The target is a cytoplasmic protein with this sequence: MDINGIKVASVERFNKYAEWLARQMVAGVPLASHACPHCGSALHAIANGDKGDQWDSTCACPVCDKMFHRSIIHGEGAPAINIIKLDRGW

The starting nanobody, numbered sequentially along its chain, is: QVQLQESGGGLVQPGGSLRLSCAASGFTFQDYFMSWVRQAPGEGREWVSSITAILNGTYYADSVKGRFTIARDNVKNTLYLLMDSLKSDDTAVYYCARLDLHTAEISWGQGTQVTVSS

Structure prediction before any mutation:
């Protein structure tokens, strides 16, 4: 299934991510973007942490369903985002 | 140039119905996630409903579930909001919004006033 020219592995999972993202955008929540390490799709994460906060997550890409680890380190400006691919599995 | 033009707002009694329309131009309408957002006087913007691009994924705020229906016509490039069982709390300016999920950017219409008054 293609959305904006991007194939998605599960329409239901993508639509759930899109609904979540729409709510953050409308509320004006600060967001940071990064690419999925597997498919290259632009993904967005909440970026309202305090300077010095580090948020670590194991994520499933809402576009391709593949897993990655994301570390967000908050500073004065845009946060630093580090991405590590994970092997197939869960 | 992205253009969104809402229409169909007005004054209605509690329990009444309205259909809002949003005529879209300047972009490939069928490719975009579209939303309705409302703003009551003195309040922030409240997300109301969204519809996905080609597929029929629809989502609603809890405050409108079962009463409102979002729809799109990709041939006419028009987004709709069918509002039933209107309450005074639904009084607001209703905005059509195009959400670019790639860039996290919103394009807004000018809004249409809905007033629910006994």
């Amino acid at each position: 299934m293609d959305i904006n020219g991007i194939k998605v592995a599960s329409v239901e999972r993508f639509n759930k991510y899109a609904e979540w993202l729409a709510r953050q955008m409308v509320a004006g929540v600060p967001l940071a973007s990064h690419a999925c390490p597997h498919c290259g799709s632009a993904l967005h994460a909440i970026a309202n942490g305090d300077k010095g906060d580090q948020w670590d997550s194991t994520c499933a890409c809402p576009v391709c369903d593949k897993m990655f680890h994301r570390s967000i380190i908050h500073g004065e400006g845009a946060p630093a985002i580090n991405i590590i691919k994970l092997d197939r599995g869960w | 140039q992205v253009q969104l033009q809402e229409s169909g707002g007005g004054l209605v009694q509690p329990g009444g119905s309205l259909r809002l329309s949003c005529a879209a131009s300047g972009f490939t309408f069928q490719d975009y996630f579209m939303s309705w957002v409302r703003q009551a006087p003195g309040e922030g913007r409240e997300w109301v409903s969204s519809i996905t691009a080609i597929l029929n994924g629809t989502y609603y705020a809890d405050s409108v579930k079962g009463r409102f229906t979002i729809a799109r016509d990709n041939v006419k490039n028009t987004l709709y909001l069918l509002m039933d069982s209107l309450k005074s709390d639904d009084t607001a300016v209703y905005y059509c919004a195009r959400l670019d999920l790639h860039t996290a950017e919103i394009s807004w219409g000018q809004g249409t006033q809905v007033t629910v008054s006994s």

Every structure and every effect on binding described here is computed, not measured.

The first mutant changes L to T at position 101 and T to L at position 103, both in CDR3. L101 lies against target A18 and L21 and has a backbone hydrogen bond to target H44, which T103 only grazes. Checked in silico, the pair looks like a wash, so the starting design remains the reference. T101 keeps those contacts and adds target F14, suggesting that a smaller side chain can serve here.

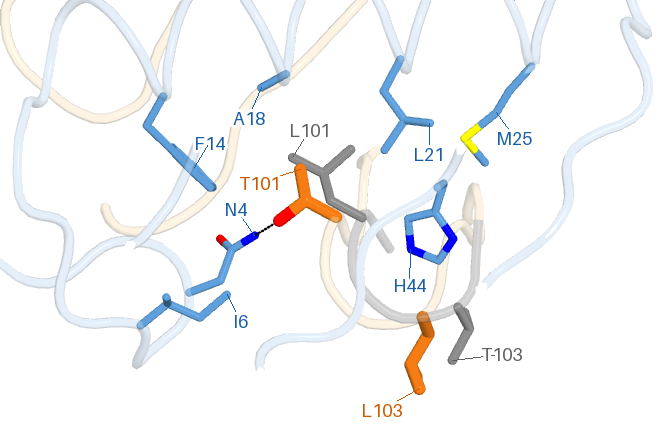
L to T at position 101 and T to L at position 103, with old side chains gray, new ones orange, and target residues including F14, A18, L21 and H44 blue. In every panel, a dashed line is a polar contact in that particular model; the discussion ignores those that don't recur across predictions.

The next mutant changes I to L at position 54 and G to A at position 57 in CDR2, plus T to Y at position 103. The old residues only brush target D2, N15 and H44, respectively. This mutant is predicted to bind more strongly and becomes the reference. L54 settles among target M1, I3, V8 and V11, while its backbone and binder T52 hydrogen-bond to target N15. A57 and Y103 stay peripheral, so leucine's fit in this hydrophobic patch is a plausible explanation, though it is not tested alone.

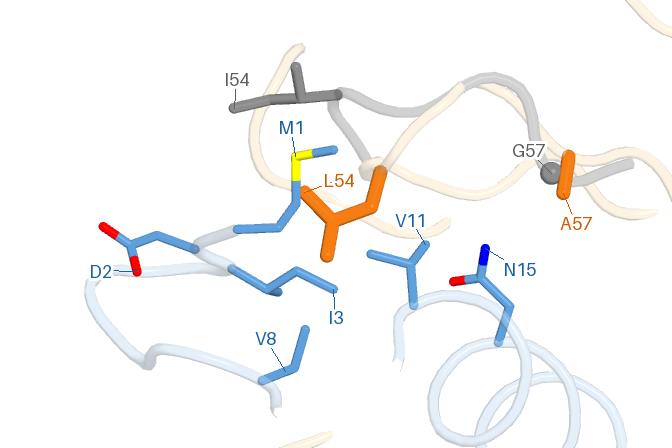
I to L at position 54 and G to A at position 57, with target M1, I3, V8, V11 and N15.

D to I at position 31 in CDR1 comes with S to T at position 50 in CDR2. D31 skims target I3 and N4, and S50 skims target A22. Predicted affinity falls sharply, and both are discarded. I31 rests on target N4 and T50 stays marginal, but binder F33 shifts from target E19 and A22 toward F14, and binder T52 loses its hydrogen bond. The harm may therefore be indirect.

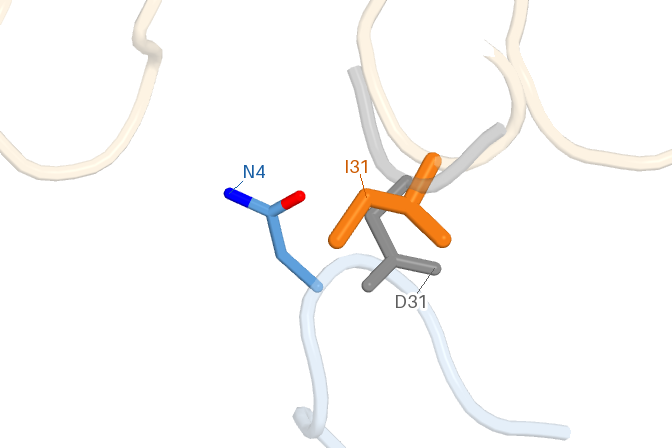
D to I at position 31, beside target N4.

Within CDR2, L to T at position 54 is paired with Y to K at position 59. L54 fills the hydrophobic patch, and Y59 lies on target N15 and E19. The mutant is predicted to underperform the reference badly. It cannot be placed reliably on the target, perhaps because both substitutions give up packing surface.

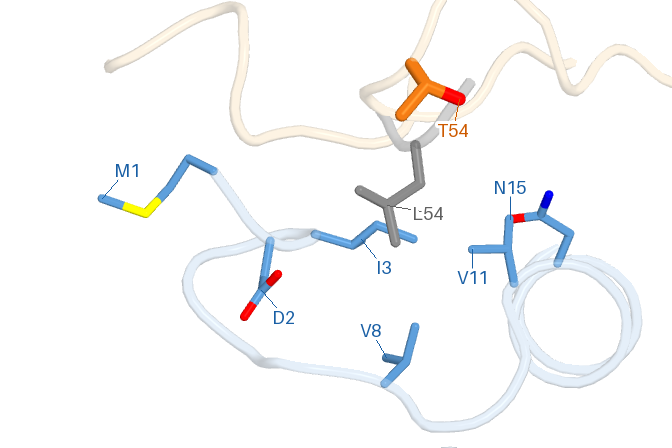
L to T at position 54, with target M1, I3, V8 and V11.

Another mutant combines L to I at position 54, in that same patch, with A to P at position 104 in CDR3, where alanine meets target M25 and H44. The interface is expected to become much weaker, so the reference stands. P104 keeps alanine's partners, but I54 misses target V8 and binder T52 loses its hydrogen bond. Isoleucine's branching near the backbone or proline's rigidity could be responsible.

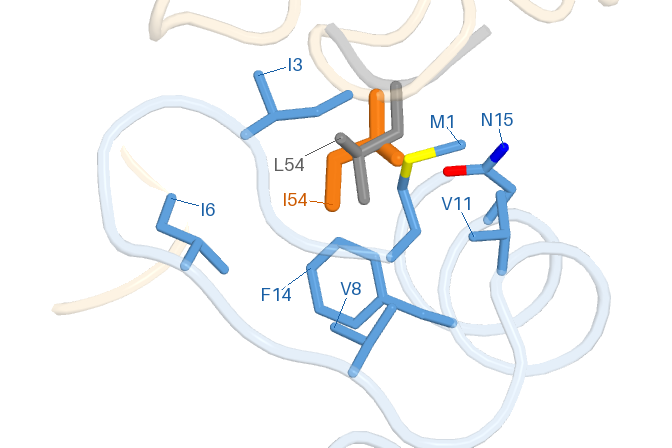
L to I at position 54, with target M1, I3, V8, V11 and N15.

Next come F to N at position 33 in CDR1 and L to P at position 101. F33 covers target A18, E19 and A22, while L101 touches target A18 and L21 and bonds to H44. Predicted binding goes down steeply, and neither is kept. No dependable bound structure emerges. Proline restricts the backbone and lacks an amide hydrogen, which may disturb the pairing with H44, and asparagine removes nonpolar surface.

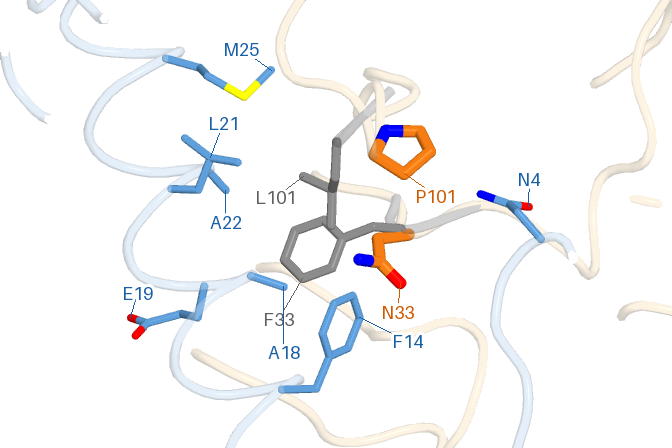
L to P at position 101 and F to N at position 33, overlaid on the reference pose near target A18, E19, L21 and A22.

A to V at position 57 is tried with L to F at position 99 in CDR3. A57 hardly reaches target N15, and L99 sits on the target helix at A22 and M25. In silico this looks like an upgrade, and the mutant becomes the reference. F99 extends to target V26 as well, while V57 still only grazes N15. Added hydrophobic surface at either position may help.

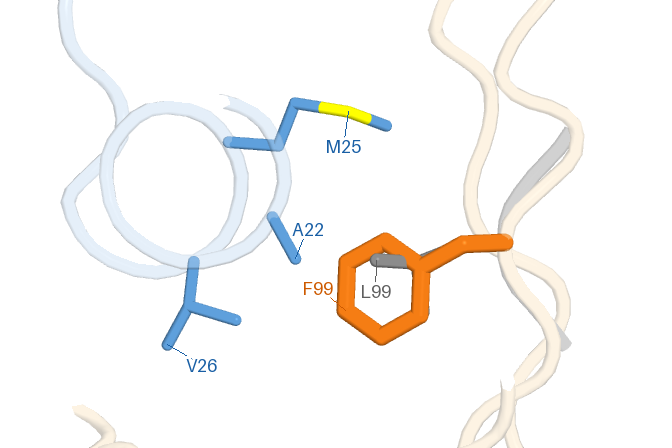
L to F at position 99, with target A22, M25 and V26.

The following mutant changes F to V at position 33 and F to I at position 99. F33 contacts target A18, E19 and A22, and F99 contacts target A22, M25 and V26. Modelled binding is stronger than the reference's, so both are carried forward. V33 now just brushes A18, I99 keeps A22 and M25, and binder L101 gains target F14. The contacts do not readily explain the gain, though smaller side chains may let the helix seat better.

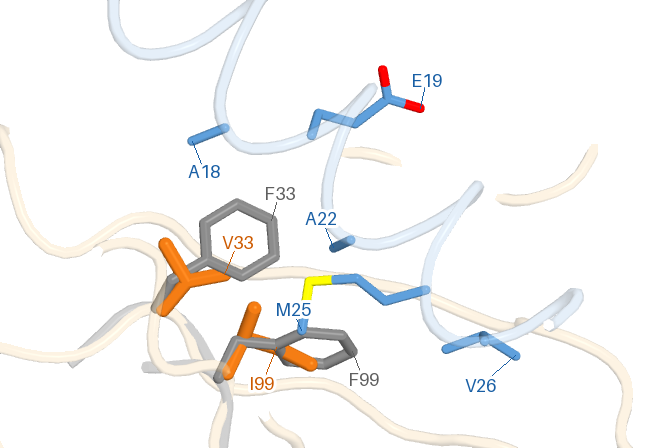
F to I at position 99 and F to V at position 33, with target A18, E19, A22, M25 and V26.

T to A at position 52 in CDR2 accompanies H to T at position 102 in CDR3. T52 touches and hydrogen-bonds to target N15, while H102 leans on target A42 and bonds through its backbone to target H44. Computed affinity falls far below that of the reference. A52 loses its hydrogen bond, and T102 keeps its own but leaves A42. Either loss could matter.

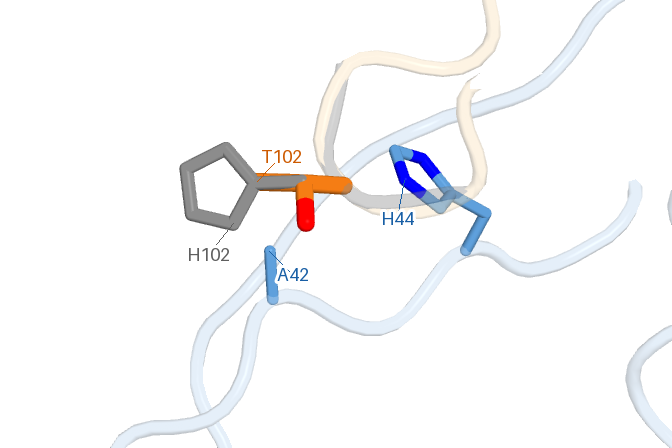
H to T at position 102, with target A42 and H44.

In CDR2, L to K at position 55 joins V to T at position 57. In the reference, L55 contacts target M1 and V11, and V57 now rests against target N15. The mutant is predicted to perform like the reference and is not adopted. K55 keeps leucine's partners, probably through its long aliphatic stem, and T57 trades packing for a hydrogen bond to N15.

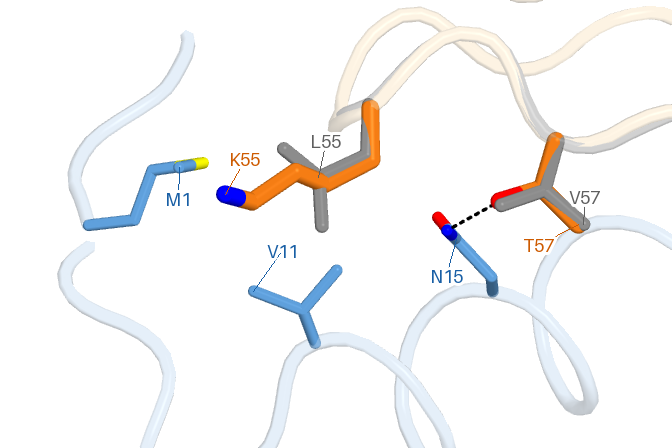
L to K at position 55 and V to T at position 57, with target M1, V11 and N15.

L to G at position 55 is then combined with Y to T at position 103. L55 lies against target M1 and V11, whereas Y103 only skims target H44. The modelled interface becomes much weaker, and the reference stays. The bound arrangement is uncertain. Glycine removes the side chain and may loosen CDR2, but losing the tyrosine could also contribute.

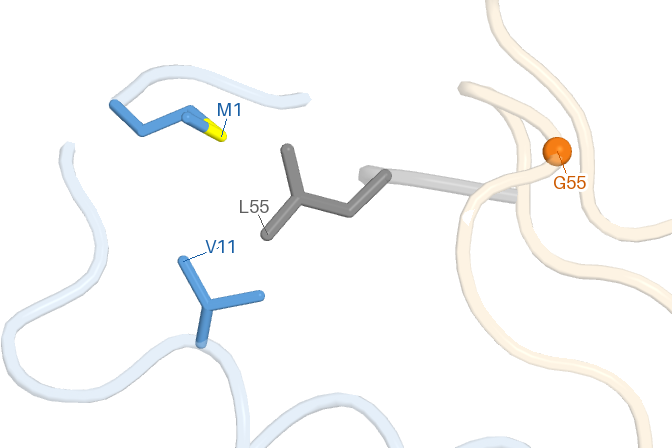
L to G at position 55, overlaid on the reference pose beside target M1 and V11.

A triple mutant changes L to I at position 54, Y to T at position 103 and A to L at position 104. L54's patch by now includes target F14, Y103 grazes target H44, and A104 meets target M25 and H44. Predicted binding drops a long way, and the mutant is set aside. I54 loses target M1 and V8, and T103 makes no lasting contact. L104 adds target L21 and L31, but binder H102 loses both A42 and its bond to H44, suggesting that the extra bulk displaces CDR3.

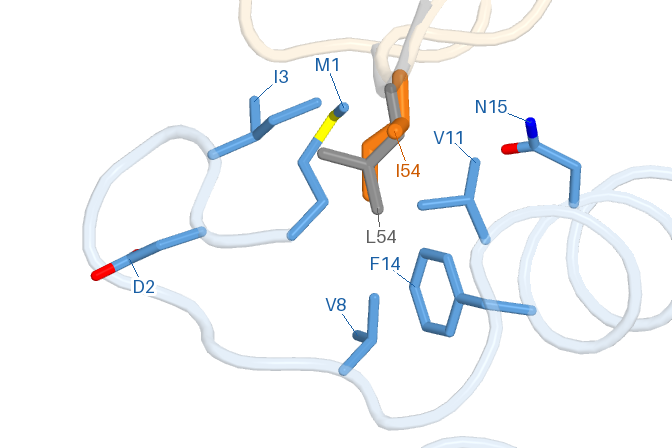
L to I at position 54, with target M1, I3, V8, V11 and F14.

S to G at position 50 is paired with V to T at position 57. S50 lightly touches target A22, and V57 rests on target N15. Checked in silico, this looks like a wash, leaving the reference unchanged. G50 has no consistent partner, and T57 again hydrogen-bonds to N15, apparently an even trade for valine's packing.

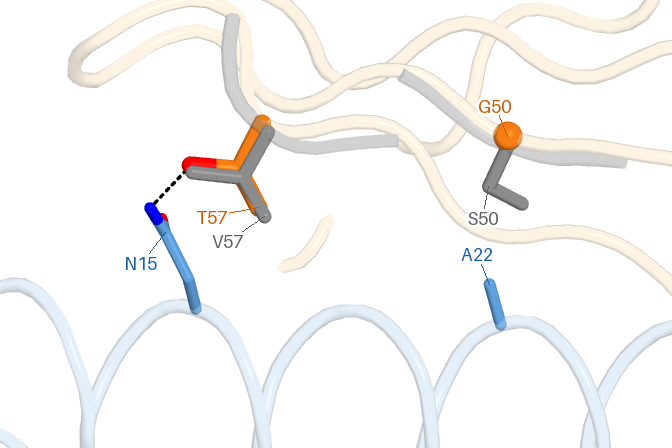
V to T at position 57 and S to G at position 50, with target N15 and A22.

The next substitutions are T to Q at position 52, Y to Q at position 59 and, in CDR3, D to K at position 100. T52 bonds to target N15, Y59 covers N15 and E19, and D100 brushes target M25. The mutant is predicted to bind far less strongly than the reference. Q52 touches N15 without the hydrogen bond, Q59 bonds to the N15 backbone and still meets E19, and K100 has no stable partner. The new bond may be poor compensation for threonine's bond and tyrosine's ring.

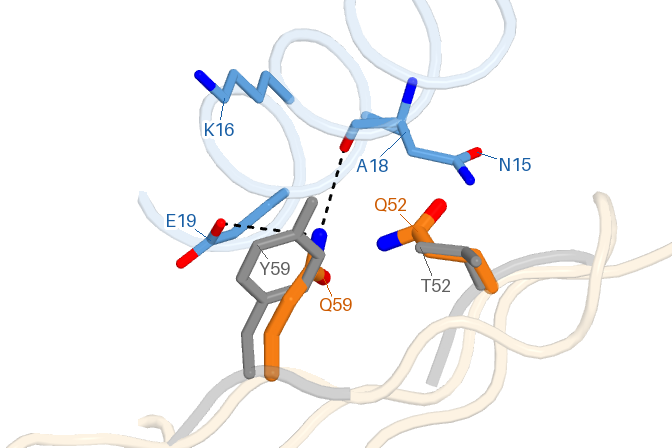
Y to Q at position 59 and T to Q at position 52, with target N15, K16, A18 and E19.

L to Y at position 54 comes with L to N at position 101. L54 occupies the hydrophobic patch, and L101 nestles against target F14, A18 and L21. Predicted affinity relative to the reference falls sharply, and the mutant finds no convincing position on the target. Tyrosine may be too large for the patch, and asparagine too polar for its nonpolar neighbours.

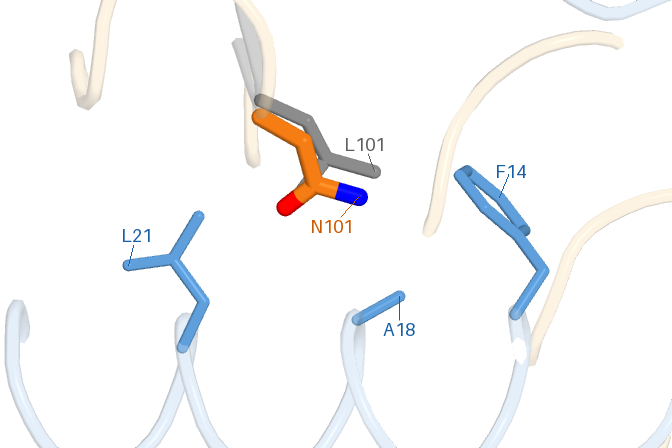
L to N at position 101, with target F14, A18 and L21.

T to Q at position 52 is also tried with L to M at position 101. T52 bonds to target N15, and L101 touches target F14, A18 and L21. This mutant is expected to underperform the reference by a wide margin. M101 retains leucine's contacts and adds target Y17, while Q52 again lacks the hydrogen bond. That recurring loss is a likely cause, although methionine may share the blame.

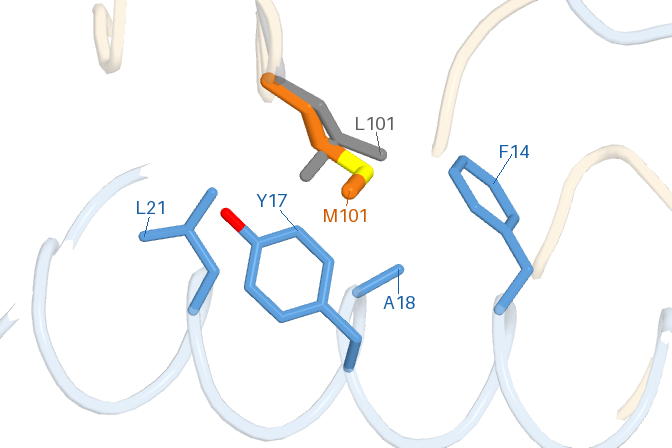
L to M at position 101, with target F14, Y17, A18 and L21.

Another mutant changes Y to L at both position 59 and position 103. Y59 lies across target N15 and E19, while Y103 just reaches target H44. The interface is predicted to become much weaker, so both tyrosines stay. The complex cannot be modelled with confidence. Leucine may be a poor replacement for a flat ring against the helix, though Y103 could matter in ways its contacts do not show.

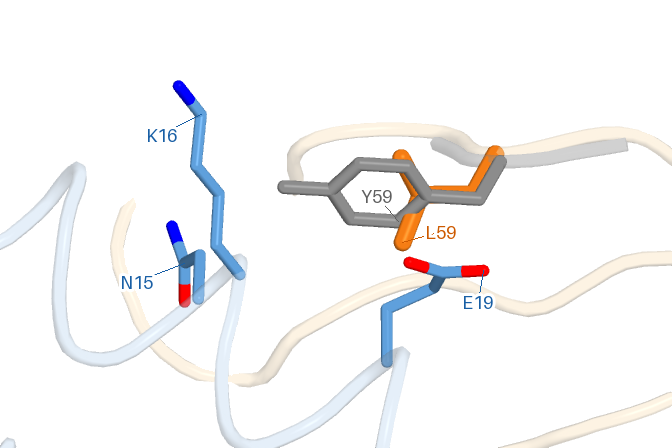
Y to L at position 59, with target N15, K16 and E19.

V to T at position 33 is combined with A to I at position 53 and L to D at position 54. V33 and A53 only graze target A18 and I3, respectively, whereas L54 sits within the hydrophobic patch. Computed binding goes down steeply, and none is retained. No reliable bound structure is found. Placing a charged aspartate among nonpolar target side chains is the most plausible cause.

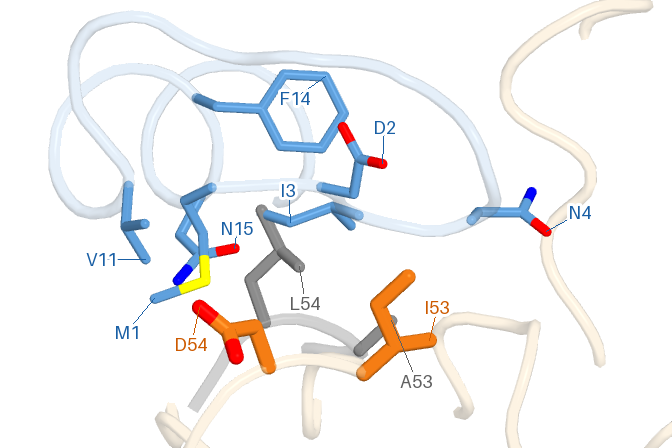
L to D at position 54 and A to I at position 53, with target M1, I3, V11, F14 and N15.

V to L at position 57 joins two CDR3 substitutions, H to W at position 102 and I to V at position 106. V57 rests on target N15, H102 on target A42, and I106 on target M25 and V26. In silico, this looks like a large downgrade. L57 keeps N15, W102 adds target I6 and S41, and V106 loses V26, which binder W108 now touches. The contacts give no clear explanation, but the larger ring or the shorter side chain at position 106 may seat CDR3 less well.

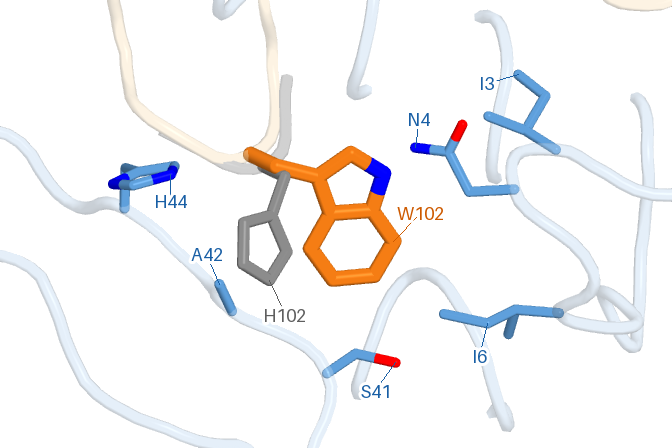
H to W at position 102, with target I6, S41, A42 and H44.

The best design overall is the reference established by the eighth mutant, and it is predicted to bind far more strongly than the start. Its net substitutions are F to V at position 33, I to L at position 54, G to V at position 57, L to I at position 99 and T to Y at position 103.

Its sequence is: QVQLQESGGGLVQPGGSLRLSCAASGFTFQDYVMSWVRQAPGEGREWVSSITALLNVTYYADSVKGRFTIARDNVKNTLYLLMDSLKSDDTAVYYCARIDLHYAEISWGQGTQVTVSS

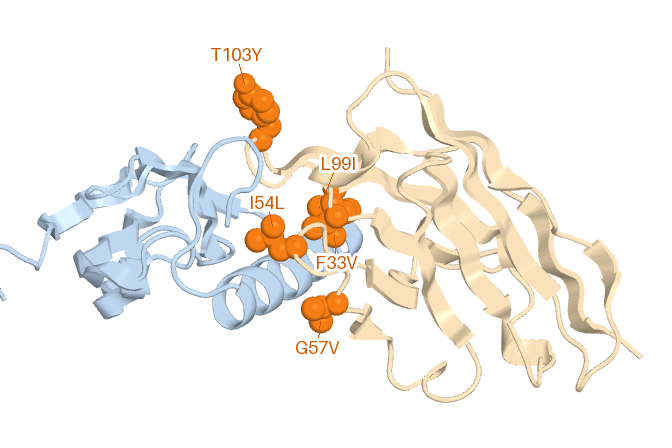
The whole final complex, with the target pale blue, the binder pale orange, and side chains that differ from the start as orange spheres.

Because substitutions are always tested in groups, the preferences at individual positions are inferences. In CDR2, the predictions favor leucine at position 54 for the patch formed by target M1, I3, V8, V11 and F14, supported by a side chain with aliphatic length, leucine or lysine, at position 55. Around target N15, they favor a hydrogen-bonding threonine at position 52, valine or threonine at 57, and tyrosine at 59.

Along the target helix, the predictions favor medium-sized hydrophobic side chains at CDR3 positions 99, 101 and 106, with valine at CDR1 position 33 and framework V37 and W47 covering target V26. Near target H44, they favor keeping binder H102, Y103 and a small A104, with the backbone hydrogen bonds from positions 101 and 102 intact. They argue against polar, bulky or beta-branched residues at position 54, glycine at 55, proline or asparagine at 101, and extra bulk at 102 or 104, even where it adds contacts.